The starting design is a nanobody against the FlgN protein of Gaiella occulta.

Target sequence: MGQDVSAAALAGHLASQVELQRKLLSLAHAEEEALRRGDLRALRTITAEQEGAVLDGARLERARADEALRLCEQLGLGPDASAAELAAALPGDEGDGLEQAAAELRALVAELLDLNRRNRSLIEQELGTIDHLVRGVILGQASRTDDARALPPAPPRLVDREA

Starting design: QVQLVESGGGLVQAGGSLRLSCAASGFILGDSVLRWYRQAPGKEREWVAAILGSGSRGYYADSVKGRFTISRDNAKNTVYLQMNSLKPEDTAVYYCNVSQTDPNYRFHKYWGQGTQVTVSA

All structures and outcomes here are computed predictions, unverified by experiment. Numbering is sequential along each chain, and residues are the binder's unless marked as the target's.

R35 in CDR1 forms salt bridges with target D96 and E99, an acidic helical patch that S99, F107 and K109 in CDR3 also contact. Further along, T101 rests on target A103, and Y105 on target R106, A107 and A110. V33 in CDR1 and L52 and Y59 in CDR2 cover a second helix, at target A84, E85, A88 and A89. Framework residues Y37 and W47 meet the connecting loop.

## Design 1: S32G+N104L

S32G+N104L is predicted to impair binding severely. Neither original residue has a steady target contact, yet the binder no longer docks reliably. The contacts do not explain this, though altered CDR1 or CDR3 shape might.

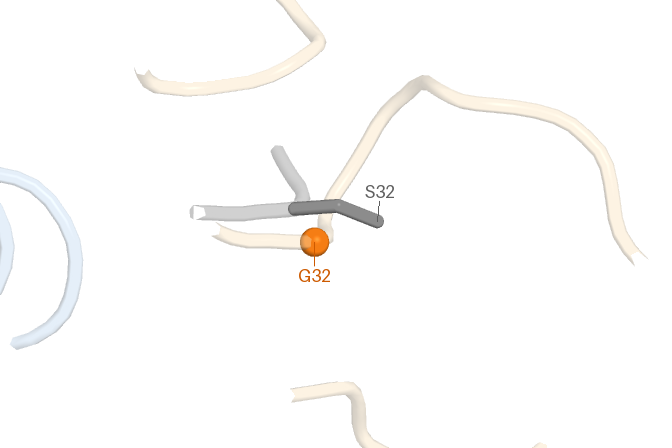
S32G, with no target residue near enough to draw; close-ups show old side chains gray, new ones orange and target residues blue. The close-ups each come from a single predicted structure, whose polar contacts are dashed; the discussion ignores those that don't recur across predictions.

## Design 2: V33S+A50L+Y59N

V33S+A50L+Y59N gives a large predicted loss, with no dependable binding position. All three original residues meet target A88, A50 only lightly. Smaller polar groups may cover this alanine-rich surface poorly, or leucine may crowd it.

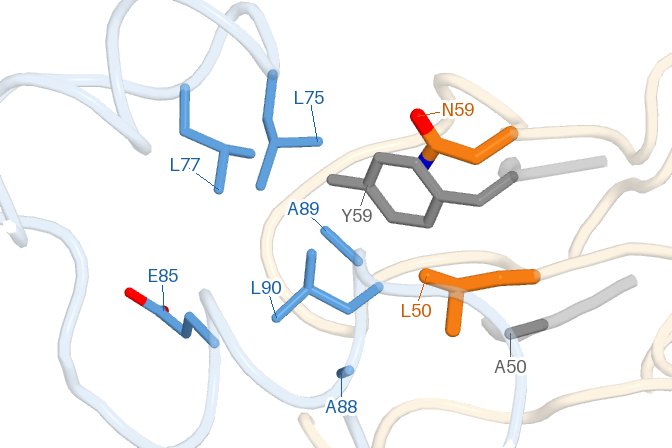
Y59N and A50L with target L75, L77, E85, A88, A89 and L90.

## Design 3: R35I+Y59H+Y105R

R35I+Y59H+Y105R is predicted to bind far worse, and its placement is uncertain. Isoleucine cannot form the salt bridges of R35, two packing tyrosines disappear, and the new arginine would face the like-charged target R106. Any of these could contribute.

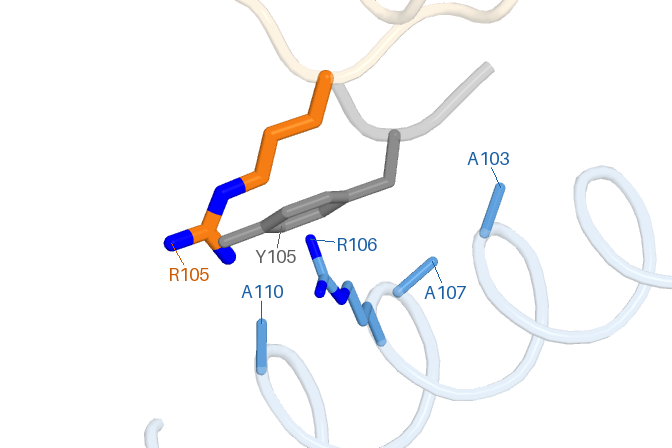
Y105R, overlaid on the earlier pose, with target A103, R106, A107 and A110.

## Design 4: G30S+N104A

G30S+N104A is predicted to improve binding and becomes the best design so far. Neither loop position steadily contacts the target before or after, suggesting an indirect effect. R35 gains a hydrogen bond to the backbone of target G92, Y37 settles against that glycine, and S99 switches its hydrogen bond from target D96 to E99.

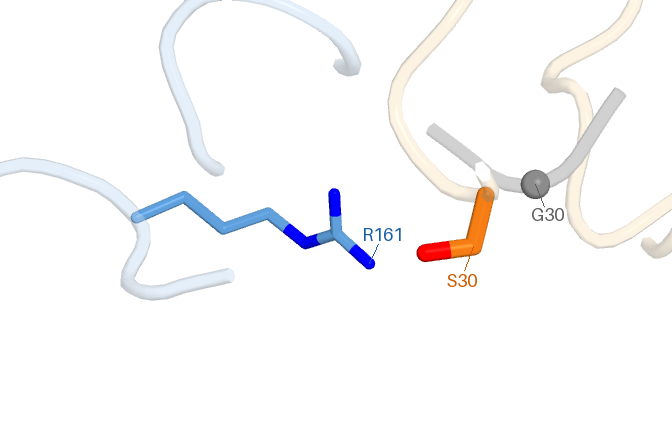
G30S with target R161.

## Design 5: L52R

The predicted effect of L52R is negative. Leucine lies against target A84, E85 and A88; arginine adds a salt bridge to target E85 but leaves A88. The charge pair apparently does not make up for the lost nonpolar fit.

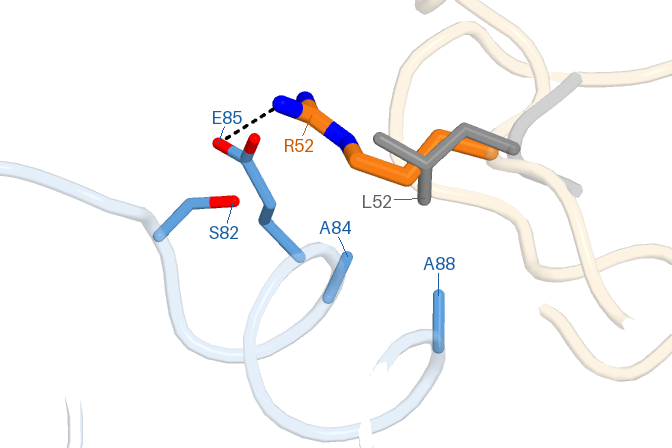
L52R with target S82, A84, E85 and A88.

## Design 6: L29S+S32A+T101V

L29S+S32A+T101V brings a predicted gain, and all three mutations are carried forward. The two CDR1 positions still lack steady target contacts. Valine rests on target A103 as threonine did, and replacing a hydroxyl with a methyl may suit that alanine, but its contribution is not isolated.

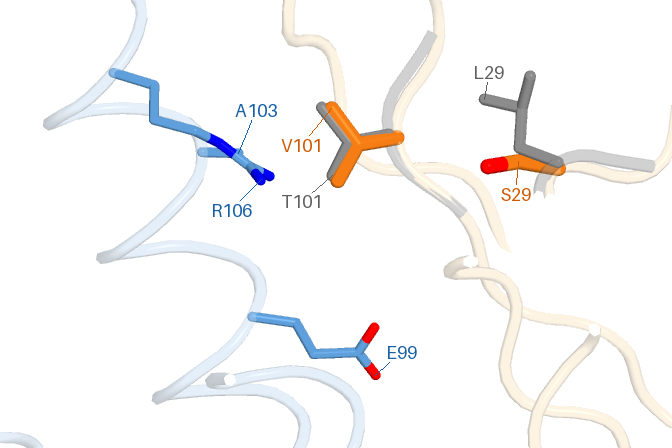
T101V and L29S with target E99, A103 and R106.

## Design 7: V101L+K109R

V101L+K109R is predicted to bind worse than the best design so far. Both larger side chains keep their partners, target A103 and D96, but may shift the binder. D31 replaces V33 against target A84, Y105 leaves target A110, and the S99 hydrogen bond returns to target D96.

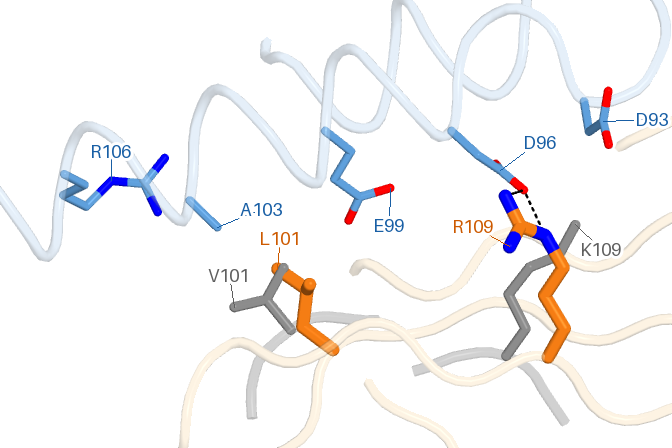
K109R and V101L with target D93, D96, E99, A103 and R106.

## Design 8: F107K

F107K causes a large predicted loss. Phenylalanine spans target D96, E99 and Q100. Lysine gains a salt bridge and a backbone hydrogen bond at target D96 but loses E99, suggesting that broad coverage matters more here than complementary charge.

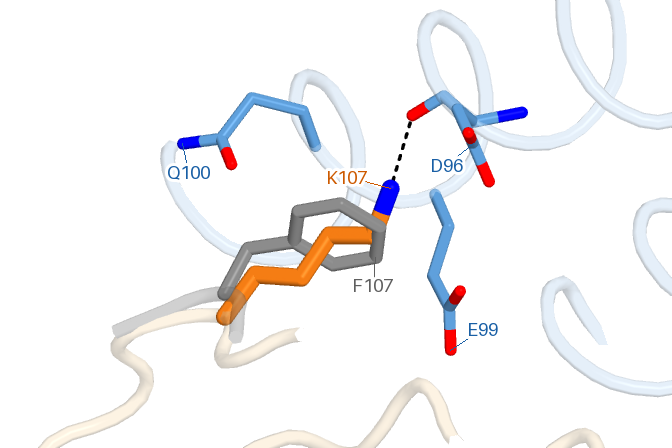
F107K with target D96, E99 and Q100.

## Design 9: D31G+Y105V

The predicted effect of D31G+Y105V is strongly negative. Position 31 only grazes target A84 and E99 either way. Valine at 105 reaches target A103 and A107 but gives up R106 and A110. Losing the ring is a plausible cause, although glycine may also loosen CDR1.

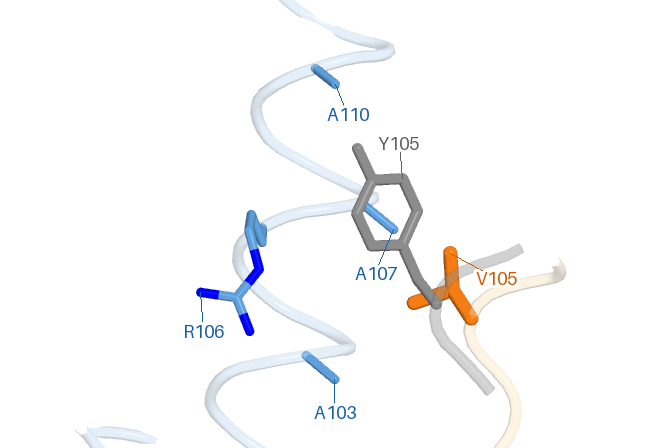
Y105V with target A103, R106, A107 and A110.

## Design 10: R35M+L52T+K109F

R35M+L52T+K109F is predicted to impair binding greatly, and no reliable complex emerges. It removes both positive charges that pair with the acidic patch and shortens the side chain over target A84, E85 and A88. The lost salt bridges probably matter, but the effects cannot be separated.

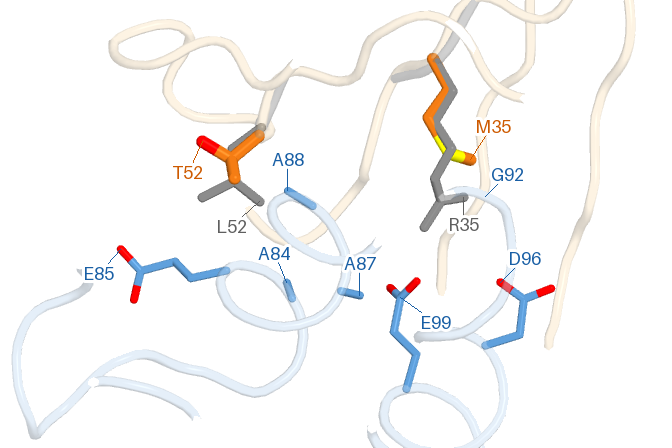
R35M and L52T, overlaid on the earlier pose, with target A84, E85, A88, G92, D96 and E99.

## Design 11: F107L

With F107L, the nanobody is predicted to bind worse. Leucine keeps target E99 and Q100 but no longer covers D96. Hydrophobicity alone seems insufficient to replace the wide, flat ring.

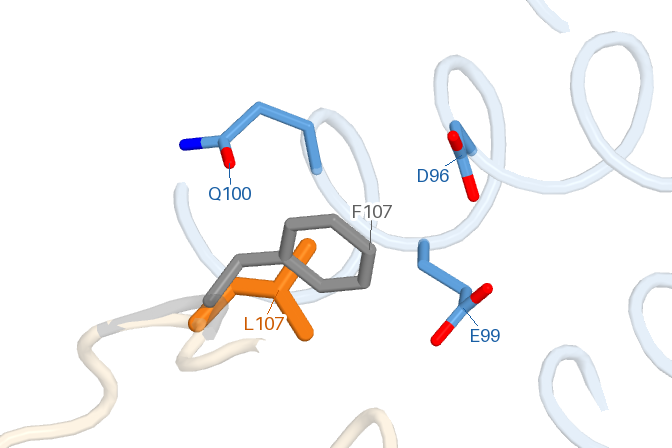
F107L with target D96, E99 and Q100.

## Design 12: R35N+L52H

R35N+L52H produces a large predicted loss and leaves the binder's position unresolved. Short, neutral asparagine cannot form salt bridges with target D96 and E99, and may not reach the backbone of target G92. Histidine also replaces the leucine over target A84, E85 and A88, so this design alone cannot assign the loss.

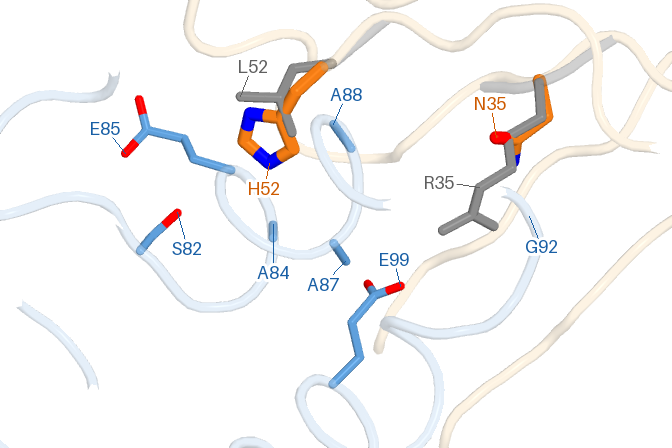
L52H and R35N, overlaid on the earlier pose, with target S82, A84, E85, A88, G92 and E99.

## Design 13: F107V

F107V is predicted to bind far worse. Of the ring's partners, valine retains only target Q100. Y59 gains a hydrogen bond to target E85, but V33, R57 and Y105 lose target A84, G76 and A110, respectively. The loss exceeds that with leucine, consistent with a need for bulk here.

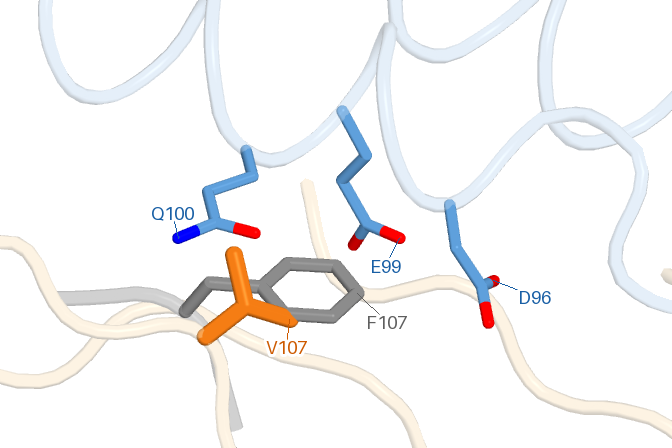
F107V with target D96, E99 and Q100.

## Design 14: S99V+V101L+Y105I

For S99V+V101L+Y105I, the predicted effect is sharply negative. Valine loses the serine's hydrogen bond to target E99, and isoleucine merely brushes the helix that tyrosine covered. Leucine stays on target A103, while Y37 slips off target G92. Both polar and packing losses may contribute.

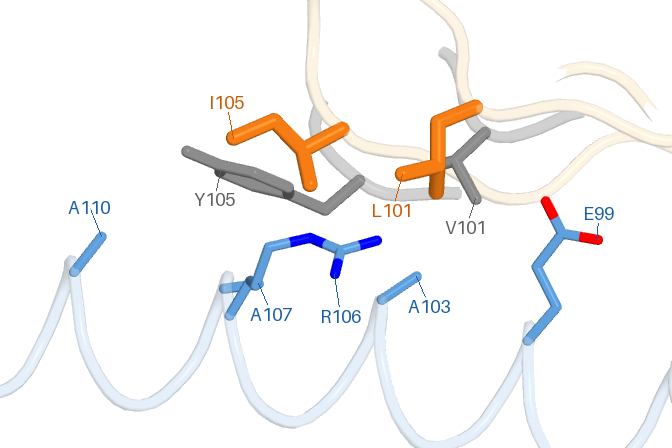
Y105I and V101L with target E99, A103, R106, A107 and A110.

## Design 15: L52H

L52H alone is predicted to improve binding and is kept, which points to R35N as the liability in design 12. Histidine holds target A84 and E85 but not A88, and D31 gains a hydrogen bond to target S82. However, R35 loses its salt bridge to target D96, and Y59 and Y105 lose target L77 and A110, respectively. A compact polar ring may fit beside the glutamate better than leucine or the long arginine, though the contacts explain the gain only partly.

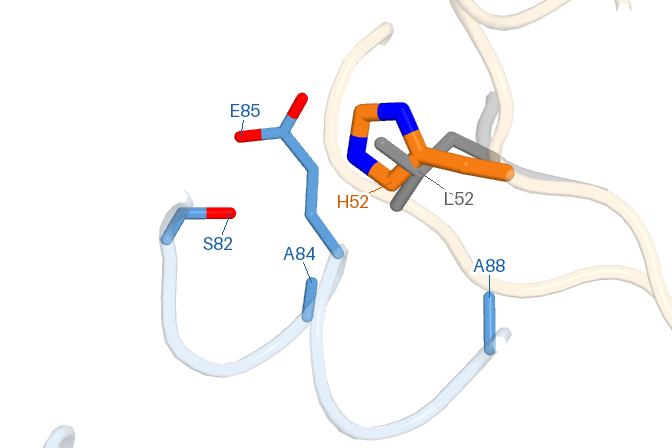
L52H with target S82, A84, E85 and A88.

## Design 16: K109H

K109H leaves predicted binding essentially unchanged, so lysine stays. Histidine still lies against target D96, and its hydrogen bond appears to compensate for the lost salt bridge.

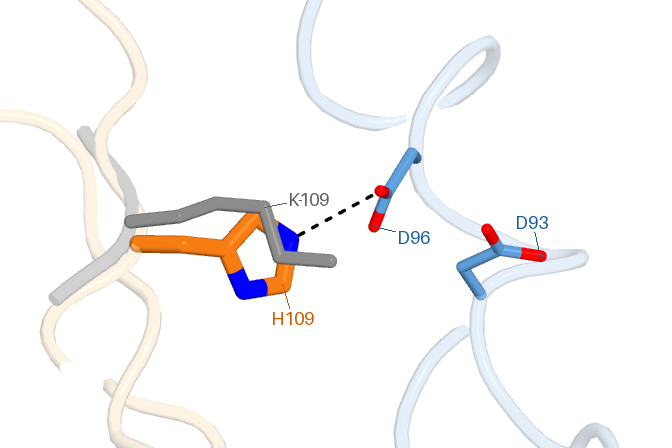
K109H with target D93 and D96.

## Design 17: Y59V

Y59V is predicted to impair binding severely, with no trustworthy docking arrangement. Tyrosine covers target A88 and A89, and valine is probably too short to do so. This agrees with the losses in designs 2 and 3, which also replace Y59.

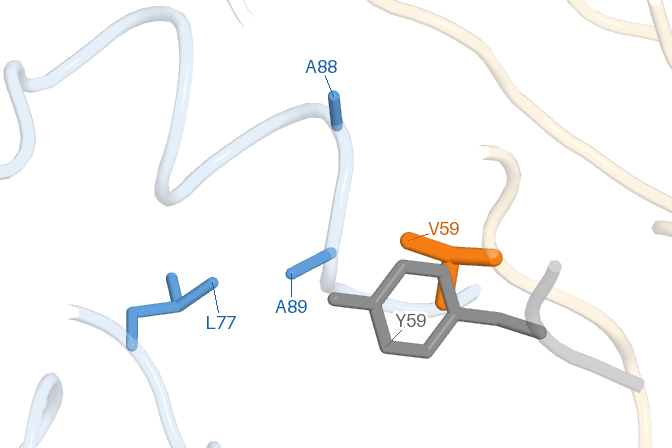
Y59V with target L77, A88 and A89.

## The best design and what the target favors

Design 15 is the best overall. It carries L29S+G30S+S32A+L52H+T101V+N104A and is predicted to bind far better than the starting design, with a confidently modelled interface.

Final sequence: QVQLVESGGGLVQAGGSLRLSCAASGFISSDAVLRWYRQAPGKEREWVAAIHGSGSRGYYADSVKGRFTISRDNAKNTVYLQMNSLKPEDTAVYYCNVSQVDPAYRFHKYWGQGTQVTVSA

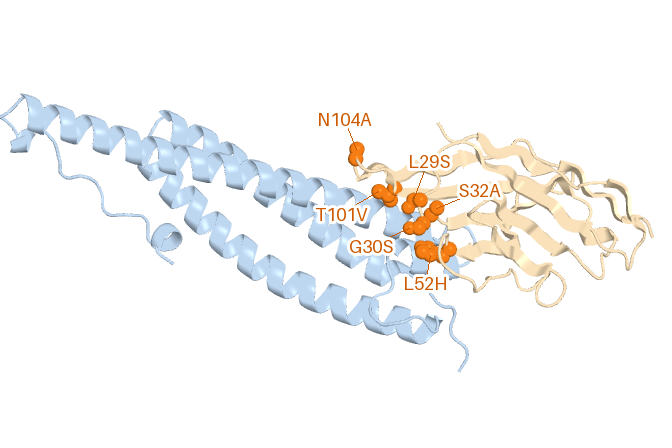
The final complex, with the target pale blue, the binder pale orange and side chains that differ from the start as orange spheres.

The predictions favor aromatic rings against the target's helices. Single mutations support F107 over target D96, E99 and Q100, Y59 over target A88 and A89, and H52 over target A84 and E85. Combined mutations suggest keeping Y105 on target R106 and A107, R35 at the backbone of target G92, S99 bonded to target E99, and a compact valine at 101 on target A103. Position 109 accepts lysine or histidine as a polar partner for target D96.

The predictions argue against shrinking the aromatic side chains, replacing R35 with neutral residues, and trading packing for a new salt bridge at 52 or 107. They favor modest loop changes around an intact set of core contacts.